# Mutating a minibinder against a Prevotella transposase family protein

The target was a transposase family protein from Prevotella, possibly a single domain of it.

Target sequence: MNTSIMQNALGVSQQDCQNLRYEGNNLVLEIQTPMEKLCCPVCGSHNINRNGSHIRRFVSVPIGLSKTYLDMRVHRIQCHDCGCIKQENIDFAKGKRRHTIAFANMVLDLSRFATIQDISWFLQVSWDVVRNIQMEFLQSKYSNPDLSMLRRISIDEFATHKGHVYKTIVVDLDNGHIVYVGDGNGKNALDGF

Starting binder, 63 residues: QQMPFGLAIRMLRHMPLFDEFEAMMKANGLDPEEQDPDKPVTPEQMAKMQRAYDDLVRELLAQ

Structure prediction before any mutation:
């Protein structure tokens, strides 16, 4: 698969596709950052060595009807300028997420007209994956609210999973808008408010 | 599946390479514009979509 397809279709610009294969009915793209693009995750230096690697799997946007995975060989970098020994940065996924930013954006786009159940069925991911992407978006959007015009609020709690994983929502009662979303319930759920 | 054909196509339009996939669907006898969007996806429509998908993947592997 060429670089143009990776960049335009999958939202992946820094990695090369080494192989494309099936795993059952699922498509798997094996990707890796080429040596000339690797740099220190701390200082950006190219004066580095590779110091081990492991495979990390991400759920990607699908190609046609198939669930598509990216299997990335993630290199650990030893930097000779700053001395760090850390894994390379991954620009198409946040932190420890098991899906790409492009996948999350697609879930949010479909959310404008489709239910969680429809999206879950269509993208072949659990209801919880879809719901968590939606909740992370809402939490990010409302994590630093402008409170200067707030007069009255309500505080509500709801379960995001049947196992008692909760979110807390703060709503401006004058306009009905969500102004903050926090993790958990109880007193500590408002720590970022 | 009970998903209306129109909804399935609307979701597919958000996928990468939809224009290529649509061309393959037409080549396999499934023009999305000629189908009733309110009726559920039929087994025949699903089979044509699957063949179109297989054709698209084959072309990607040839590159």
């Amino acid at each position: 698969m060429n670089t143009s397809i990776m960049q335009n279709a999958l939202g992946v610009s820094q990695q090369d596709c080494q192989n494309l294969r099936y795993e059952g009915n699922n498509l798997v793209l094996e990707i890796q950052t080429p040596m000339e693009k690797l740099c220190c995750p701390v200082c950006g230096s190219h004066n580095i060595n590779r110091n081990g690697s492991h495979i990390r799997r991400f759920v990607s946007v699908p190609i046609g009807l198939s669930k598509t995975y990216l299997d990335m060989r993630v290199h650990r970098i030893q930097c000779h300028d700053c001395g760090c020994i850390k894994q390379e940065n991954i620009d198409f996924a946040k932190g420890k997420r098991r899906h790409t930013i492009a996948f999350a954006n697609m879930v949010l786009d479909l959310s404008r007209f489709a239910t969680i159940q429809d999206i879950s069925w269509f993208l072949q991911v659990s209801w919880d994956v879809v719901r968590n992407i939606q909740m992370e978006f809402l939490q990010s959007k409302y994590s630093n609210p402008d409170l200067s015009m707030l007069r009255r609020i309500s505080i509500d709690e709801f379960a995001t999973h049947k196992g008692h994983v909760y979110k807390t929502i703060v709503v401006d009662l004058d306009n009905g808008h969500i102004v903050y979303v926090g993790d958990g319930n109880g007193k500590n759920a408002l720590d970022g408010f | 599946q009970q998903m209306p054909f129109g909804l399935a196509i609307r979701m597919l339009r958000h996928m990468p390479l939809f224009d290529e996939f649509e061309a393959m669907m037409k080549a396999n006898g499934l023009d999305p514009e000629e189908q009733d969007p309110d009726k559920p996806v039929t087994p025949e429509q699903m089979a044509k979509m699957q063949r179109a998908y297989d054709d698209l993947v084959r072309e990607l592997l040839a590159q």

The target's site was largely hydrophobic, comprising a helical surface from M106 to F122, a loop from V61 to S66, and nearby N-terminal residues. All structures and binding outcomes here were predicted, and none was measured. A script chose each candidate's mutations, applying them to the best design so far, the parent sequence.

## M11F+H14R+Y53N

In binder helix 1, M11 and H14 both lay against target L110 and F113, with M11 also reaching I119 and F122. In helix 3, Y53 covered target I63 to S66 and hydrogen-bonded to S66. The variant was predicted to bind far better and became the parent sequence.

F11 added target A114 and D118, R14 formed a salt bridge with target D109, and N53 hydrogen-bonded to both S66 and the L65 backbone in the target loop. Fuller packing and better polar pairing probably helped, though no mutation could be credited alone.

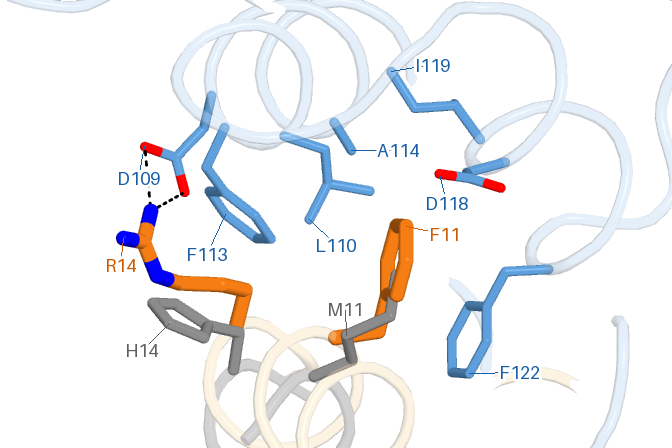
M11F and H14R near target D109, L110, F113 and F122, with old side chains gray, new ones orange and target residues blue. These views use one predicted model apiece and draw its polar contacts as dashes; the description keeps to bonds found in a majority of the models.

## A8L+R10Q+Q50R

In helix 1, A8 grazed target F122 and R10 rested on target F113, while Q50 in helix 3 brushed target L65. Predicted affinity increased, and these mutations were also carried forward.

L8 now packed against target F122, while Q10 and R50 kept the old contacts. Binder R14 also no longer sat near the like-charged target R112. Added hydrophobic burial or reduced repulsion could explain the gain.

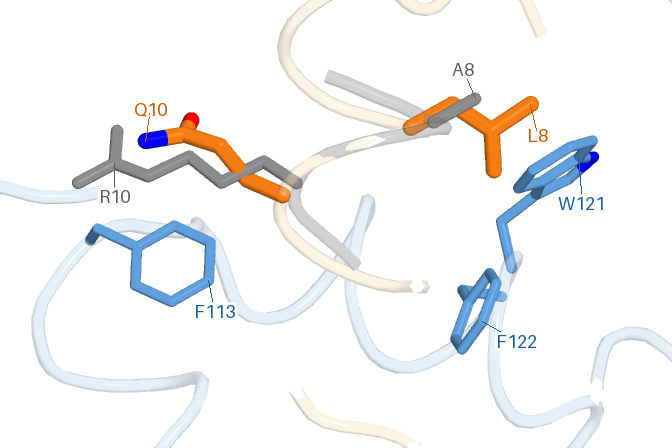
A8L and R10Q beside target F113, W121 and F122.

## F11Y+P16F+M46V

Binder F11 sat among target L110, F113, I119 and F122. Loop residue P16 touched target A9 and V61, and M46 in helix 3 skimmed target L65 and W121. With these mutations, predicted affinity fell sharply.

The binder could not be placed reliably. A buried hydroxyl or loss of the loop-stiffening proline might have been responsible.

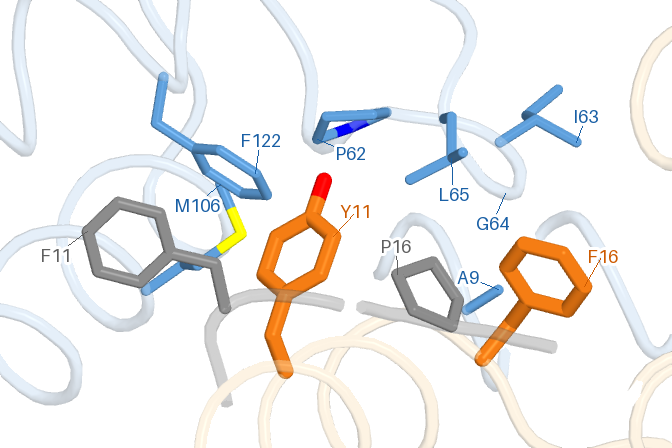
F11Y and P16F with target A9, P62 to L65, M106 and F122.

## R14F+M15Y+L61F

Binder R14 paired with target D109, loop residue M15 lay among target P62, M106, L110 and F122, and L61 in helix 3 touched target L20. Swapped into the parent sequence, the mutations impaired modelled binding.

F14 could not form the salt bridge, and Y15 left the target's helices for P62 to G64. Those losses seemingly outweighed F61's new contacts with target M1, L29 and I63.

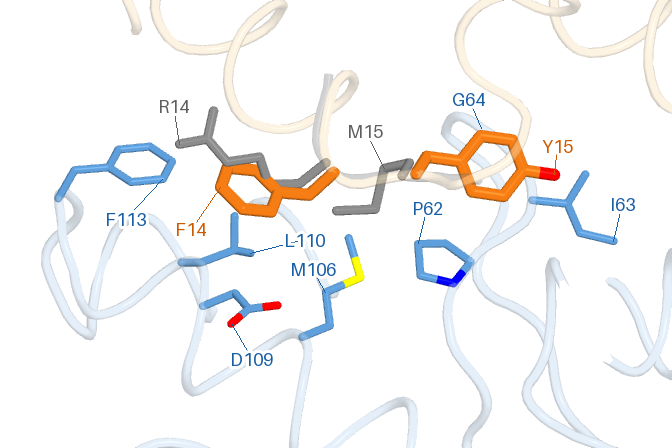
M15Y and R14F with target P62 to G64, M106, D109 and F113.

## L7K+L17V+L60M

L7 in helix 1 leaned on target F113, loop residue L17 on target I5, A9 and I63, and L60 in helix 3 on target M6. The resulting complex was predicted to be looser than the parent's.

K7 traded target F113 for a salt bridge with D118, V17 retained only target A9, and M60 shifted to target M1, I5 and I63. The new ion pair probably did not repay the lost hydrophobic packing.

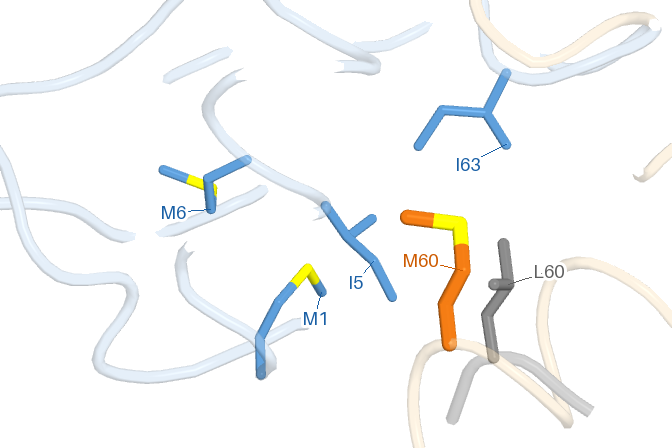
L60M among target M1, I5, M6 and I63.

## Q10L+L12P+N53Y

In helix 1, Q10 touched target F113, and L12 bridged target G64, L65 and F122. Binder N53 hydrogen-bonded to the target loop. This candidate ranked far below the parent sequence in predicted binding.

No dependable arrangement of the complex emerged. Proline likely disrupted helix 1, and tyrosine at 53 had lacked the backbone hydrogen bond in the starting design.

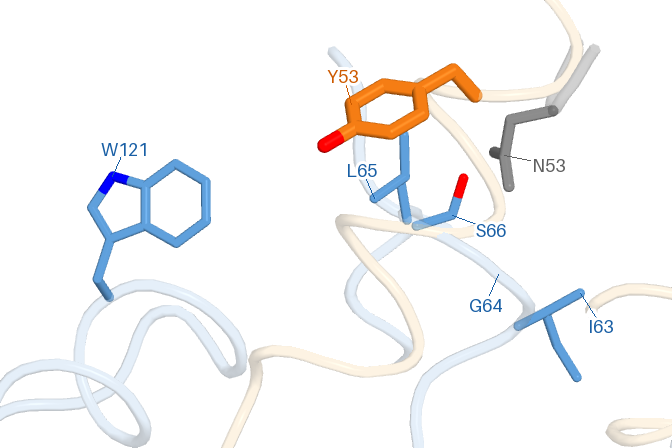
N53Y laid onto the parent's pose, near target I63 to S66.

## M3R+N53Q+L56V

M3, in the binder's N-terminal loop, lay on target D118 and W121. In helix 3, N53 bonded to target L65 and S66, and L56 scarcely reached target I63. The variant was predicted to bind far worse.

Its placement was too uncertain for contacts to explain why. Valine's low helix propensity may have contributed.

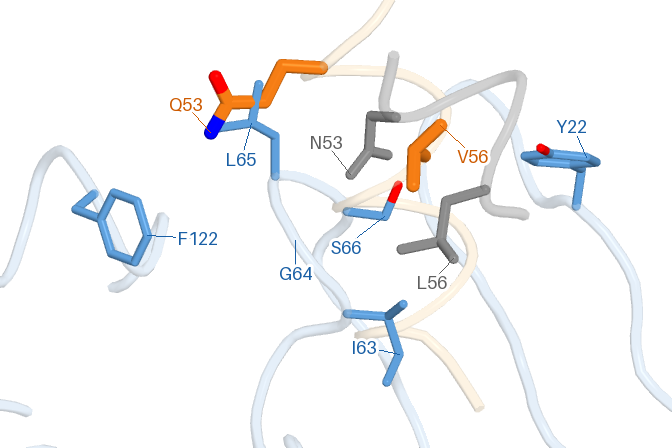
N53Q and L56V laid onto the parent's pose, near target Y22 and I63 to S66.

## L7Y+L8Y+V57I

Binder L7 and L8 contacted target F113 and F122 respectively, and V57 in helix 3 met the target's strand residues Y22 and L27. Computed affinity was roughly maintained, and the parent sequence stayed.

Y7 hydrogen-bonded to target D118, Y8 added target W121, and I57 exchanged target Y22 for I63. Binder L12, however, lost the target loop, so gains and losses may have cancelled.

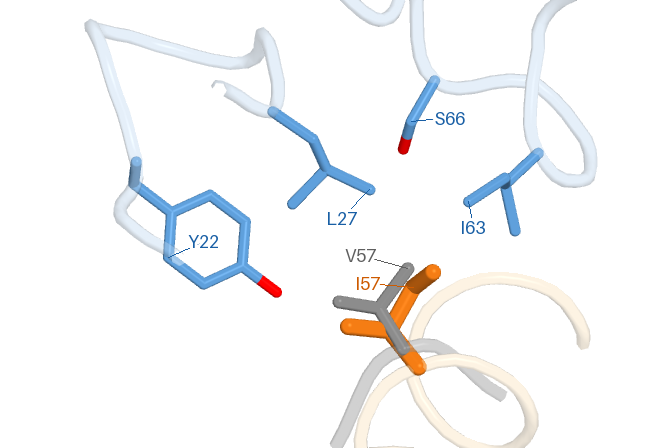
V57I with target Y22, L27, I63 and S66.

## Q1E+Q10M+R14F

The binder's terminal Q1 touched target W121, Q10 touched target F113, and R14 paired with target D109. Once these were mutated, predicted affinity fell.

All the replacements kept their neighbours, but the salt bridge disappeared. As with the earlier R14F candidate, leaving an aspartate beside a nonpolar ring was a plausible cost, although never tested alone.

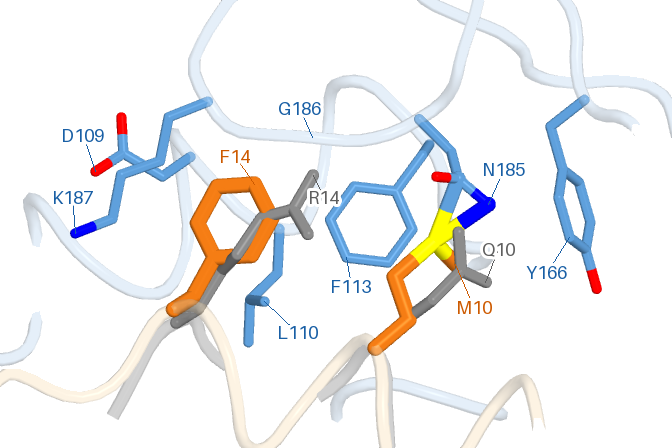
R14F and Q10M near target D109, L110 and F113, with the old binder laid onto the new pose.

## L8M+F11W+L56V

Binder L8 rested on target F122, F11 nestled into the target's helical surface, and L56 lay at the fringe of target I63. Introduced together, the mutations severely impaired predicted binding.

Modelling gave no trustworthy complex. Tryptophan may have been too large for the space phenylalanine filled, but L56V, shared with another poorly ranked candidate, was also suspect.

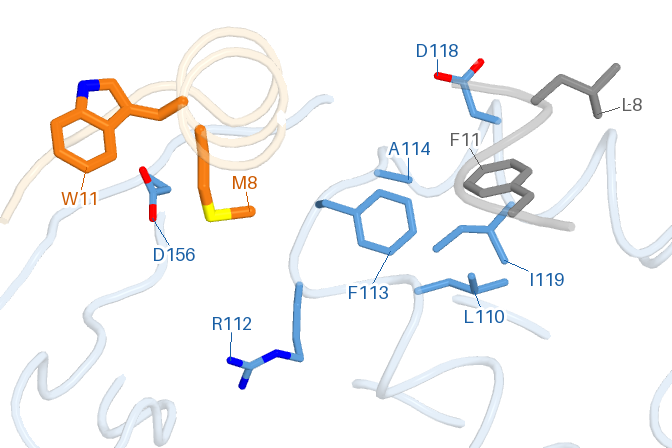
F11W and L8M laid onto the parent's pose, near target L110, F113, D118 and I119.

## L12A+R14G+R50F

Binder L12 spanned the target's loop and F122, R14 engaged target D109, L110 and F113, and R50 only brushed target L65. The complex was expected to be far looser than the parent's.

A12 and G14 made only glancing contacts, and binder M15 lost target P62 and M106. F50 settled against target L65, apparently too little compensation for stripping helix 1, which glycine may also have destabilized.

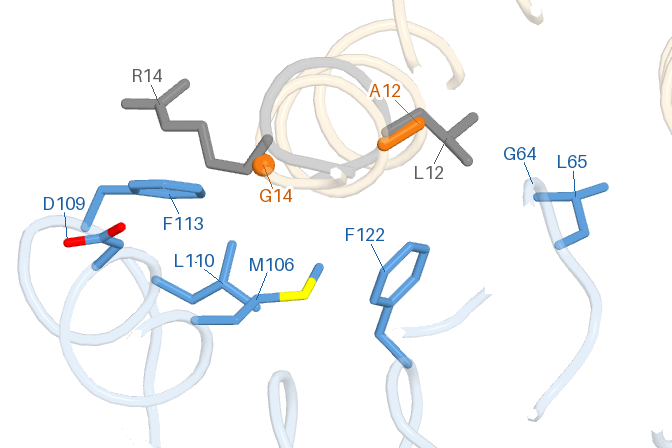
R14G and L12A with target G64, L65, D109, F113 and F122.

## M3Y+F11K+L61Y

Binder M3 contacted target D118 and W121, F11 occupied the target's hydrophobic helical patch, and L61 met target L20. With these mutations, the binder ranked below the parent sequence in predicted affinity.

K11 lost target A114, D118 and I119, Y3 kept only target W121, and Y61 stayed on target L20. Lysine's aliphatic stem could preserve some packing, but its charge probably suited these surroundings poorly.

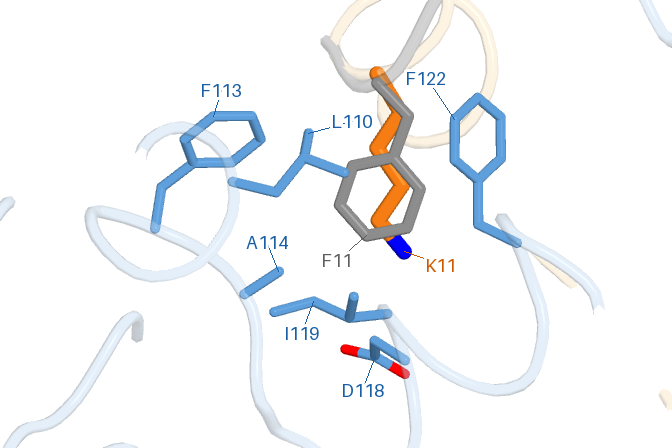
F11K among target L110, F113, A114, D118, I119 and F122.

## M3N+L8N+P16F

Binder M3 lay against target D118 and W121, L8 against target F122, and P16 against target A9 and V61. The variant bound far worse in the prediction.

No reliable binding geometry was found. Asparagines would be poor partners for the target's aromatic rings, and P16F may have distorted the binder loop, but both ideas remained conjecture.

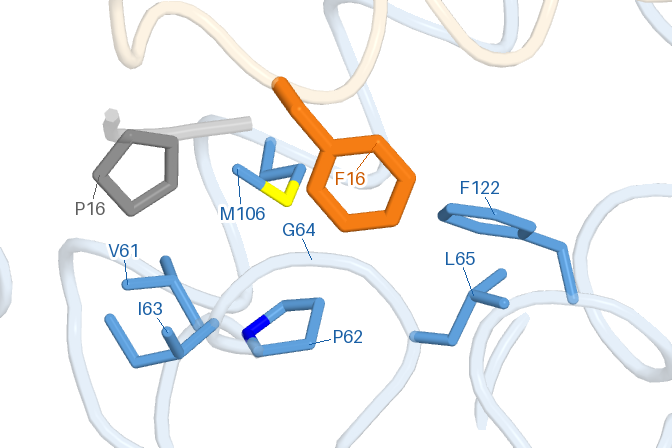
P16F laid onto the parent's pose, near target V61 to L65, M106 and F122.

## F11Y+N53Q+L60A

Binder F11 reached across the target's helices to D118 and I119, N53 bonded to target L65 and S66, and L60 touched target M6. Relative to the parent sequence, predicted affinity decreased.

Y11 lost target D118 and I119, and A60 gave up target M6. Q53 kept the loop hydrogen bonds and added one to the target's I63 backbone, so poorer packing at 11 or 60 seemed the likelier cause.

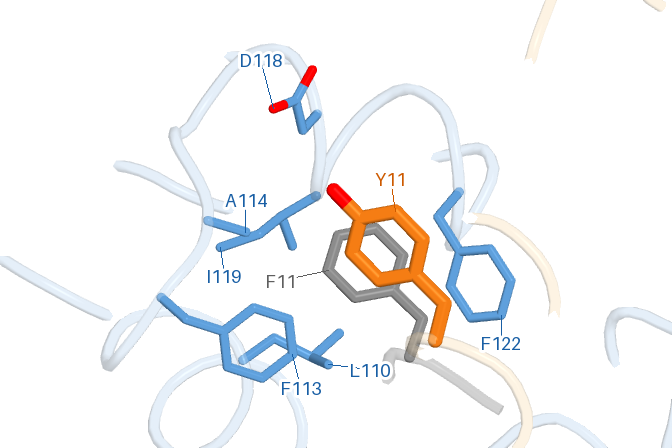
F11Y among target L110, F113, A114, D118, I119 and F122.

## R14N+D19Q+N53F

Binder R14 paired with target D109 and N53 with the target loop, whereas D19 in helix 2 had no persistent target contact. With this set of mutations, modelled affinity dropped steeply.

N14 still touched target L110 and F113, and F53 lay on target G64 and L65, but the salt bridge and loop hydrogen bonds were gone. Packing alone apparently could not replace them.

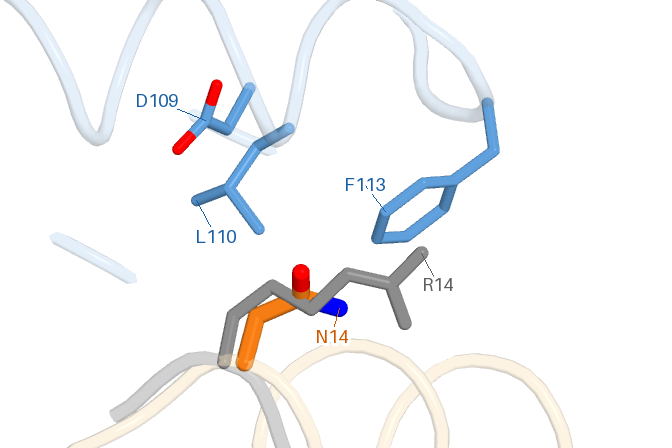
R14N beside target D109, L110 and F113.

## What the predictions favored

The best design combined M11F+H14R+Y53N with A8L+R10Q+Q50R. It was predicted to bind far better than the start, with a confidently modelled interface.

Final sequence: QQMPFGLLIQFLRRMPLFDEFEAMMKANGLDPEEQDPDKPVTPEQMAKMRRANDDLVRELLAQ

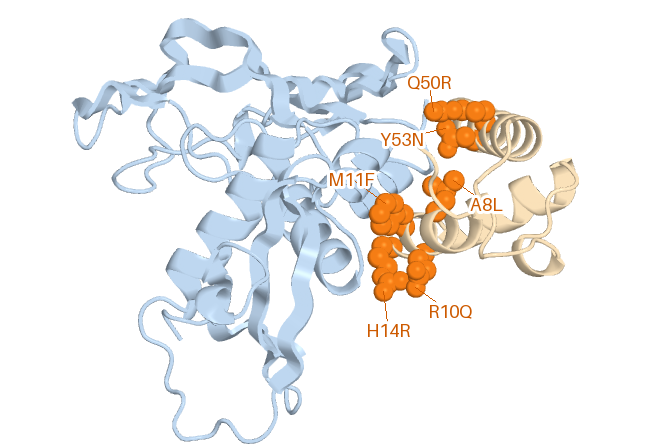
The final complex, with the target pale blue, the binder pale orange and side chains changed from the start as orange spheres.

Because mutations always came in groups, preferences at single positions remained inferences. The predictions favored a hydrophobic face on binder helix 1, with phenylalanine at 11 against the target's helices and leucines at 8 and 12 on target F122. Binder M15, P16 and L17 extended that surface toward the target's loop and N-terminal helix, while V57, L60 and L61 supplied aliphatic packing from helix 3. Polar partners were favored alongside: arginine at 14 for target D109, and a compact amide, asparagine, at 53 for target S66 and the L65 backbone.

Binder positions 7 and 8 appeared to tolerate tyrosine. The predictions disfavored candidates that put a hydroxyl, a charge or a larger ring at 11, removed the arginine at 14, placed aromatics at 15, 16 or 53, shortened L56 to valine, or introduced proline or glycine into helix 1.